# Replacements in a minibinder against intraflagellar transport protein 122

The target was intraflagellar transport protein 122 homolog from *Dreissena polymorpha*.

Target sequence: MLLCFAVYKCAVSPTGDRLYIITSYLKNKLLTLARDGTLLATYTDPALRDPTGLHVTPAGQVLVCGYRSHTVLQVGWEGESKLANLATEEDGLWYPWSVCYSSTTSSIIVGQWEDNNILVFRVE

Starting binder: MAEPIYQINIEGATEEERMAVVAAILASFKRDPSKSNEEVVREVKEQFPSVKSITLTELKRSQ

Co-folded model of the target and the binder:
Amino acid sequence: MLLCFAVYKCAVSPTGDRLYIITSYLKNKLLTLARDGTLLATYTDPALRDPTGLHVTPAGQVLVCGYRSHTVLQVGWEGESKLANLATEEDGLWYPWSVCYSSTTSSIIVGQWEDNNILVFRVE
Amino acid sequence: MAEPIYQINIEGATEEERMAVVAAILASFKRDPSKSNEEVVREVKEQFPSVKSITLTELKRSQ
């Protein structure tokens, strides 16, 4: 019950065995839970501040927006290590709010807070 | 990671409409990669007549 009210965003792994969570009360953390709710990992990073958006790719990798850090990060399926800073403020990213991956177009799509602009970049 | 970032500006649209516009742009490029940005924007704007404007801009990546 209490976790349901604290969850701000969540996404499920492709196999359904992991749940990735951003909470409203745990500052700057990405949590990874097992199906039964067991906490498997807590990810923190100086490049992840006020996370707001999550997306899990078909390969099981986790995309996360750092709203106040102006970043989109790629985190491994285990929820423990960063694979890349996919986009940063130097790339023109500004208050990213939402992120998703389109497998049909091999693209990452980023929405920005209170902005009519959508940023898109391709990946292999 | 030297791939360019494309900025798609969409005026006069709800969040759902903005995402639908983006999806249509990407699908158009996938169907015919030789189209210019202007051709794709024109085609998509016709599909979304309630949207005020659509602008596609290529941003240079910092590398």

All structures were modeled, and each verdict on binding is a prediction from those models, not a measurement.

## R18N/F29Y/S62Y

Relative to the starting binder, R18N/F29Y/S62Y was predicted to destabilize the complex. In the binder's helix, R18 and F29 had only grazed target N116 and R122, respectively, while loop residue S62 had touched target E90 and made a backbone hydrogen bond to D91. The mutant could not be placed reliably, so the cause remained unclear.

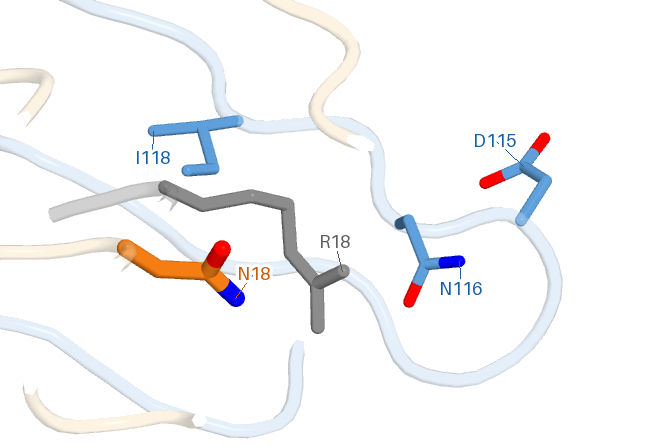
R18N is shown near target D115, N116 and I118, with the old side chain gray, the new one orange and target residues blue. Dashes in these pictures mark polar contacts in a single prediction; the text goes by what most predictions agree on, which may be fewer bonds.

## E11L/L26H

With E11L/L26H, predicted affinity fell sharply. Binder strand residue E11 had hydrogen-bonded to target N116, which a leucine side chain cannot do. Helix residue L26 had rested against target T105, I109 and V120, a largely nonpolar patch that may suit histidine poorly. No dependable model of the mutant was available to check either idea.

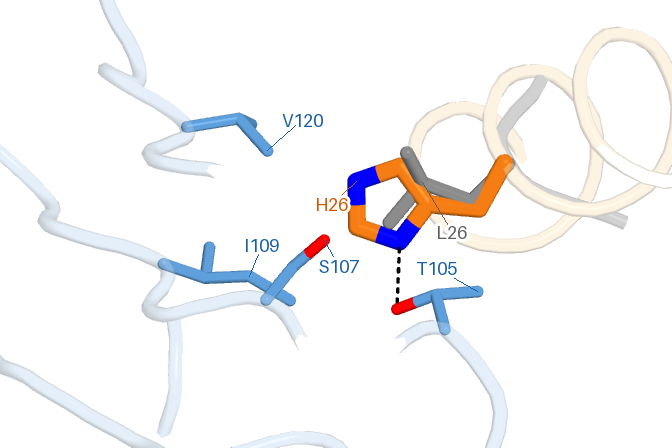
L26H is shown with target T105, S107, I109 and V120.

## I8P/N9D/M19E

The mutant I8P/N9D/M19E was predicted to be strongly deleterious. In the binder's strand, I8 had paired its backbone with target I118, and N9 had hydrogen-bonded to target N117. Helix residue M19 had brushed target C100 and I109. Proline lacks an amide hydrogen and plausibly disrupted the pairing, although the bound geometry was uncertain and the new negative charges could also have contributed.

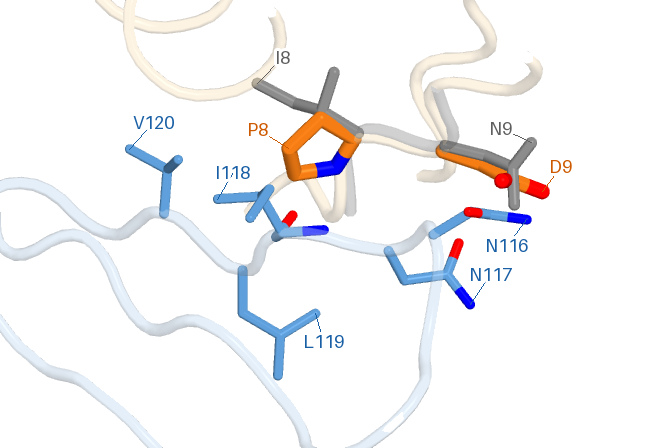
I8P/N9D is laid onto the starting design's pose beside target N116 through V120.

## Y6K/Q7L/S62V

Predicted affinity decreased with Y6K/Q7L/S62V. Binder Y6 had shared a backbone hydrogen bond with target V120, its strand neighbor Q7 had lain against target N117 and L119, and loop residue S62 had met target E90 and D91. The new side chains could in principle keep such contacts, and without a trustworthy pose the loss went unexplained.

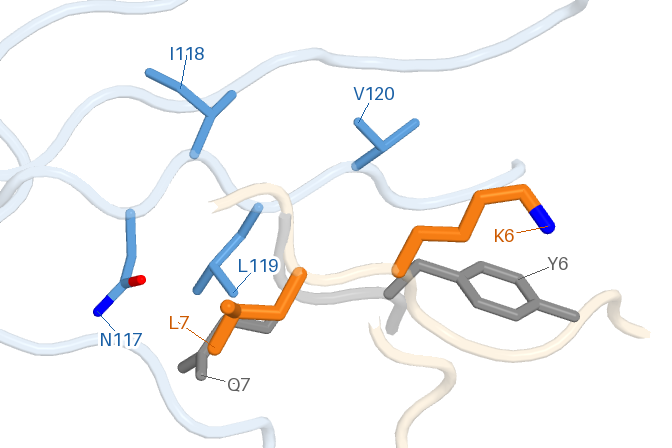
Q7L and Y6K appear beside target N117, I118, L119 and V120.

## I10M/V22L/K30R

I10M/V22L/K30R was predicted to destabilize the complex severely. Binder strand residue I10 had bonded to the backbone of target N116. From the helix, V22 had contacted target I109 and I118, and K30 had hydrogen-bonded to the backbone of target T104. Each replacement reached farther than the original, so crowding was a possible cause, but the mutant's placement was unresolved.

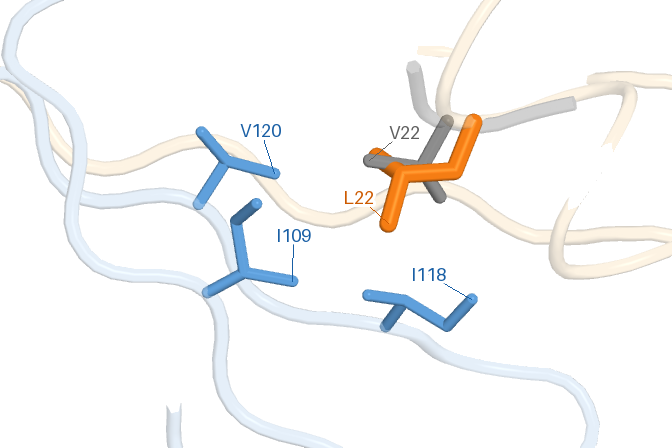
V22L is shown with target I109, I118 and V120.

## P4K/L26F

The pair P4K/L26F was predicted to be deleterious. Binder P4, early in the strand, had only skimmed target V120 and F121, whereas L26 had sat against target T105, I109 and V120. Phenylalanine kept that position nonpolar, hinting that shape mattered too. The new contacts were uncertain, however, and the lysine could not be ruled out.

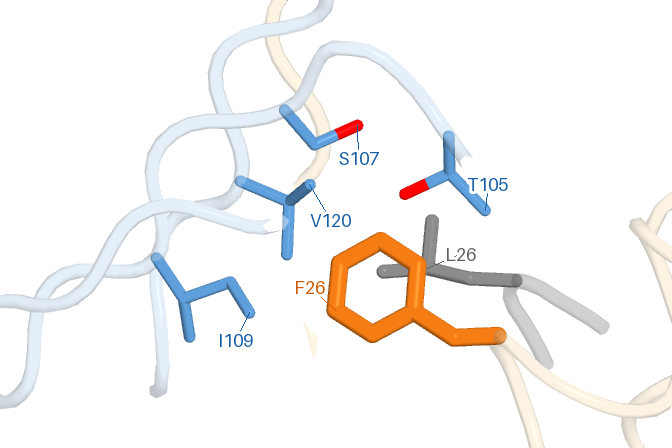
L26F appears among target T105, S107, I109 and V120.

## V22I/R61L

Predicted affinity dropped steeply for V22I/R61L. Binder loop residue R61 had formed a salt bridge with target D91 and a hydrogen bond to the backbone of L86, neither of which a leucine side chain can supply. Isoleucine also added bulk where binder V22 had met target I109 and I118. Either change could have been responsible, and no credible bound arrangement emerged.

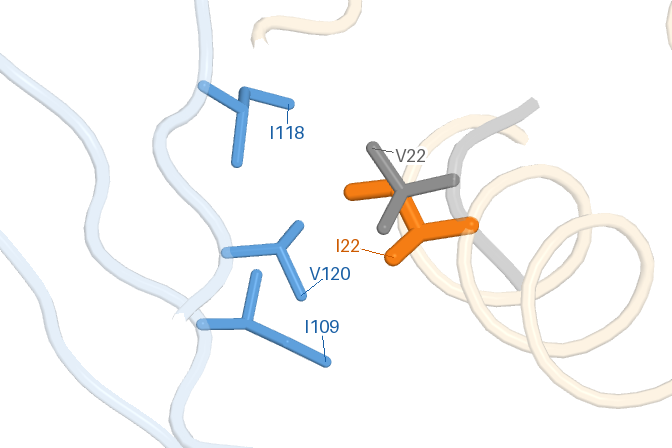
V22I is drawn beside target I109, I118 and V120.

## Q7T/N9L

Q7T/N9L lowered predicted affinity. Both binder strand residues had contacted target N117, with N9 hydrogen-bonding to it and Q7 also reaching target L119. Although the mutant's pose was unreliable, the chemistry suggested two costs: leucine has no polar side-chain group, and threonine has less reach than glutamine.

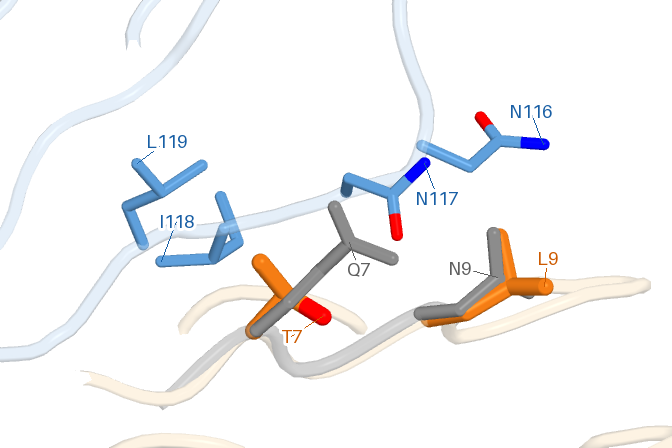
Q7T/N9L is shown along target N116, N117, I118 and L119.

## Y6W/I10Y/L26Y

For Y6W/I10Y/L26Y, a large destabilization was predicted. Binder Y6 and I10 had made backbone hydrogen bonds with target V120 and N116, respectively, and helix residue L26 had covered target T105, I109 and V120. Larger aromatic groups may have kept the strand and helix from seating together, though modeling gave no firm placement.

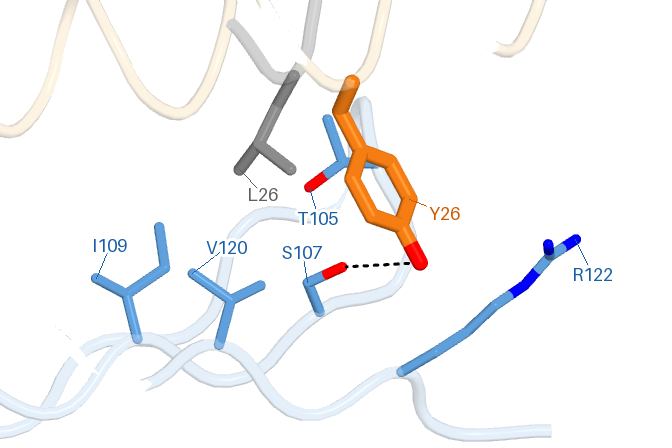
L26Y is shown with target T105, S107, I109, V120 and R122.

## R18E/A27G/R61M

R18E/A27G/R61M was predicted to be deleterious, leaving the starting binder as the best design so far. Its helix residues R18 and A27 had made only glancing contact with target N116 and T105. Methionine could not keep the salt bridge from binder R61 to target D91, and glycine tends to weaken helices. Both explanations stayed tentative because the mutant had no well-defined pose.

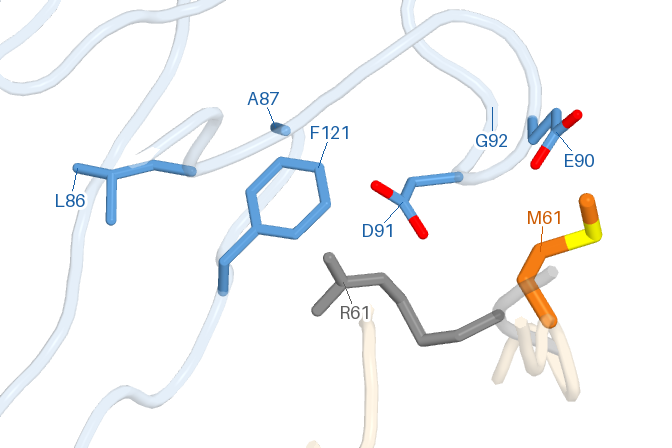
R61M appears near target L86, E90, D91 and F121.

## I10V/E15M

With I10V/E15M, predicted affinity rose sharply. Binder helix residue E15 had lacked any steady target contact, but M15 nestled against target W97, S98, G111 and Q112. In the strand, the smaller V10 kept the backbone bond to target N116. A flexible, nonpolar methionine suits a tryptophan surface and plausibly helped, although neither replacement was tested alone.

The binder also shifted. Its A2 and P4 gained contact with target F121, and its E3 paired with the backbone of target R122. Binder I5 left target D91 and L119, and binder R61 lost its bond to target L86. Both replacements were carried forward.

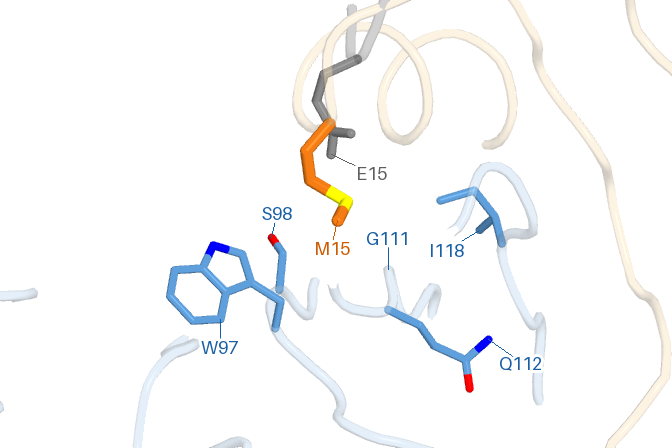
E15M is shown with target W97, S98, G111, Q112 and I118.

## I8Y/V10F

Adding I8Y/V10F to the best design so far was predicted to destabilize the complex greatly. Both strand positions kept their backbone bonds, and the new rings reached target V120 and I118, respectively. However, binder A2 and P4 lost target F121, and binder E3 lost its backbone bond to target R122. The extra bulk may have gained local contact at the expense of the binder's N-terminal fit.

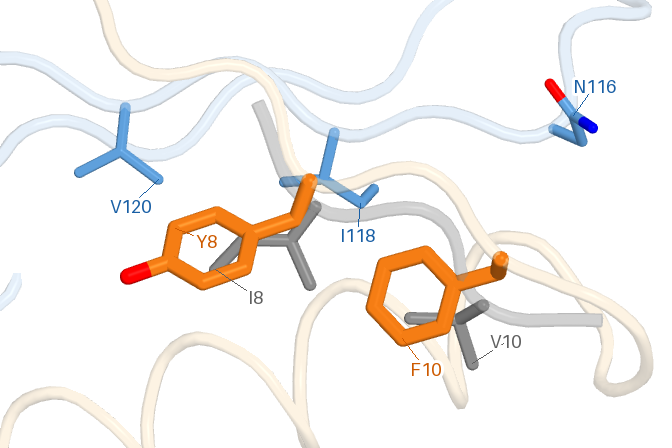
I8Y/V10F is drawn with target N116, I118 and V120.

## E3K/V22A

E3K/V22A was predicted to be roughly neutral and was not kept. Binder K3 preserved the backbone bond to target R122, consistent with a contact that depends little on side-chain charge. In the helix, A22 still touched target I109 and I118. Binder R18 traded its hydrogen bond to target N116 for one to the backbone of D115, and binder M19 lost touch with target V110.

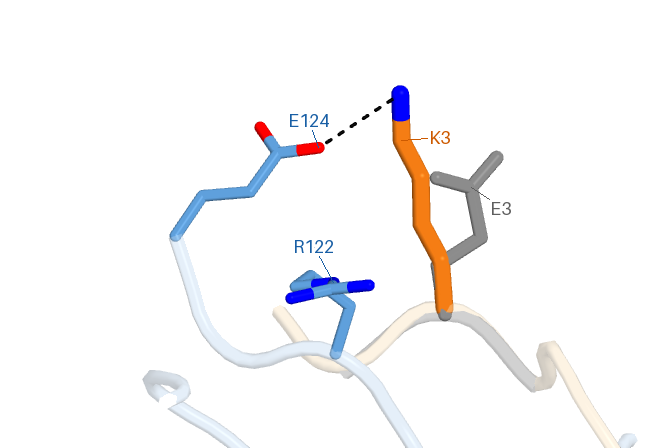
E3K appears beside target R122 and E124.

## A2T/M15Q/M19I

A large fall in predicted affinity followed A2T/M15Q/M19I. Binder loop residue A2 had paired with the backbone of target L86 and touched F121. In the helix, M15 had lain against the target's W97 patch, and M19 had spanned target S98, V99, C100, I109, V110 and I118. Polar glutamine and branched isoleucine may have been poor substitutes for methionine, but the new contacts could not be established.

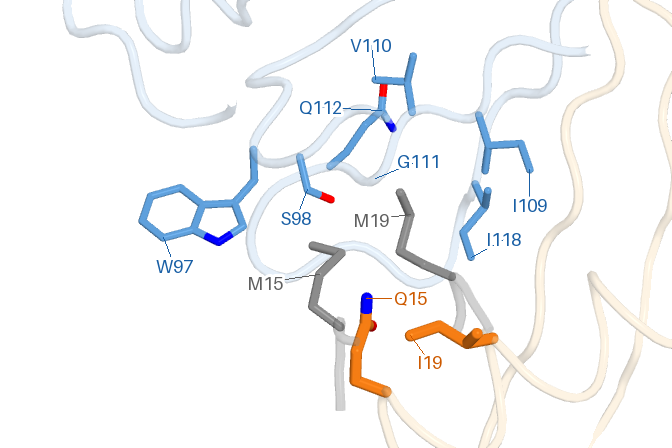
M19I and M15Q are shown with target residues including W97, S98, I109, Q112 and I118.

## M1S/P4L/Q7R

The mutant M1S/P4L/Q7R was predicted to be beneficial and became the best design so far. In the binder's strand, P4 had contacted target F121, and L4 reached L119 as well. Binder R7 stayed against target N117 and L119, without the hydrogen bond that Q7 had by then made to N117. Position 1 remained marginal, while binder N9 and M19 lost packing against target N116 and V110, respectively. Leucine's wider nonpolar contact was a plausible source of the gain, though it was never isolated.

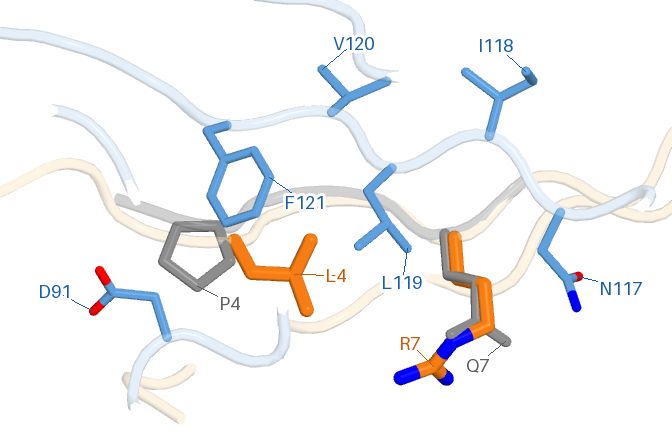
Q7R and P4L appear with target D91 and N117 through F121.

## A2H/R7I/L26Q

Predicted affinity decreased greatly with A2H/R7I/L26Q. Binder H2 hydrogen-bonded to target L86 and D91 but gave up alanine's backbone pairing and its contact with target F121. Binder I7 kept arginine's neighbors. In the helix, Q26 bonded to target T105 and S107 but lost V120, and R18 lost its bond to target N116. The new polar contacts, including one from binder S1 to target E124, apparently did not make up for these losses.

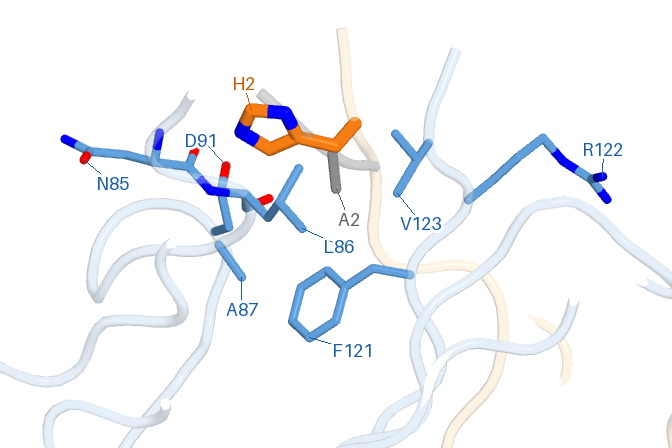
A2H is shown near target N85, L86, D91 and F121.

## The final design: M1S/P4L/Q7R/I10V/E15M

The best design overall combined I10V/E15M with M1S/P4L/Q7R. Its predicted affinity was far higher than that of the starting binder, and its interface was modeled with confidence.

Final binder: SAELIYRINVEGATMEERMAVVAAILASFKRDPSKSNEEVVREVKEQFPSVKSITLTELKRSQ

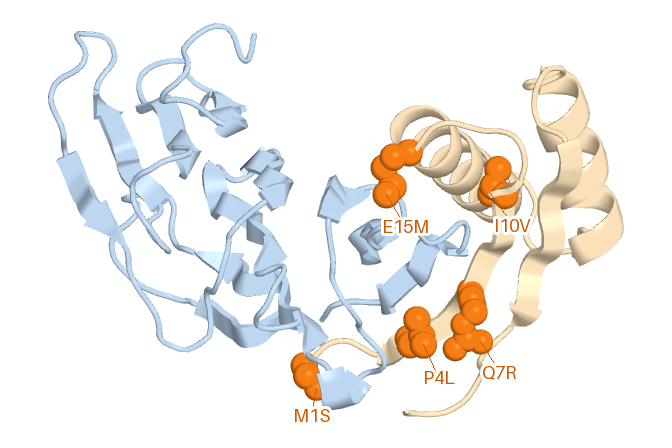
The final complex is shown with the target pale blue, the binder pale orange and side chains that differ from the start as orange spheres.

## What the predictions favored

The predictions favored a binder strand running along target N116 to R122, held by backbone bonds from binder positions 3, 5, 6, 8 and 10. The preferred side chains were alanine at 2 and leucine at 4 against target F121, a long residue at 7 across target N117 and L119, asparagine at 9 for hydrogen bonding, and compact valine at 10.

On the binder's helix, they favored flexible, nonpolar methionines at 15, beside target W97, and at 19, over target S98 to C100, I109 and I118. Position 22 suited small valine or alanine, and 26 suited leucine against target I109 and V120. Binder R18 and K30 added hydrogen bonds to target N116 and T104.

Because replacements came in groups, the cautions were tentative. The predictions disfavored mutants with proline at binder position 8, aromatic rings at 8 or 10, extra bulk at 22, polar or aromatic residues at 26, or the loss of both helix methionines.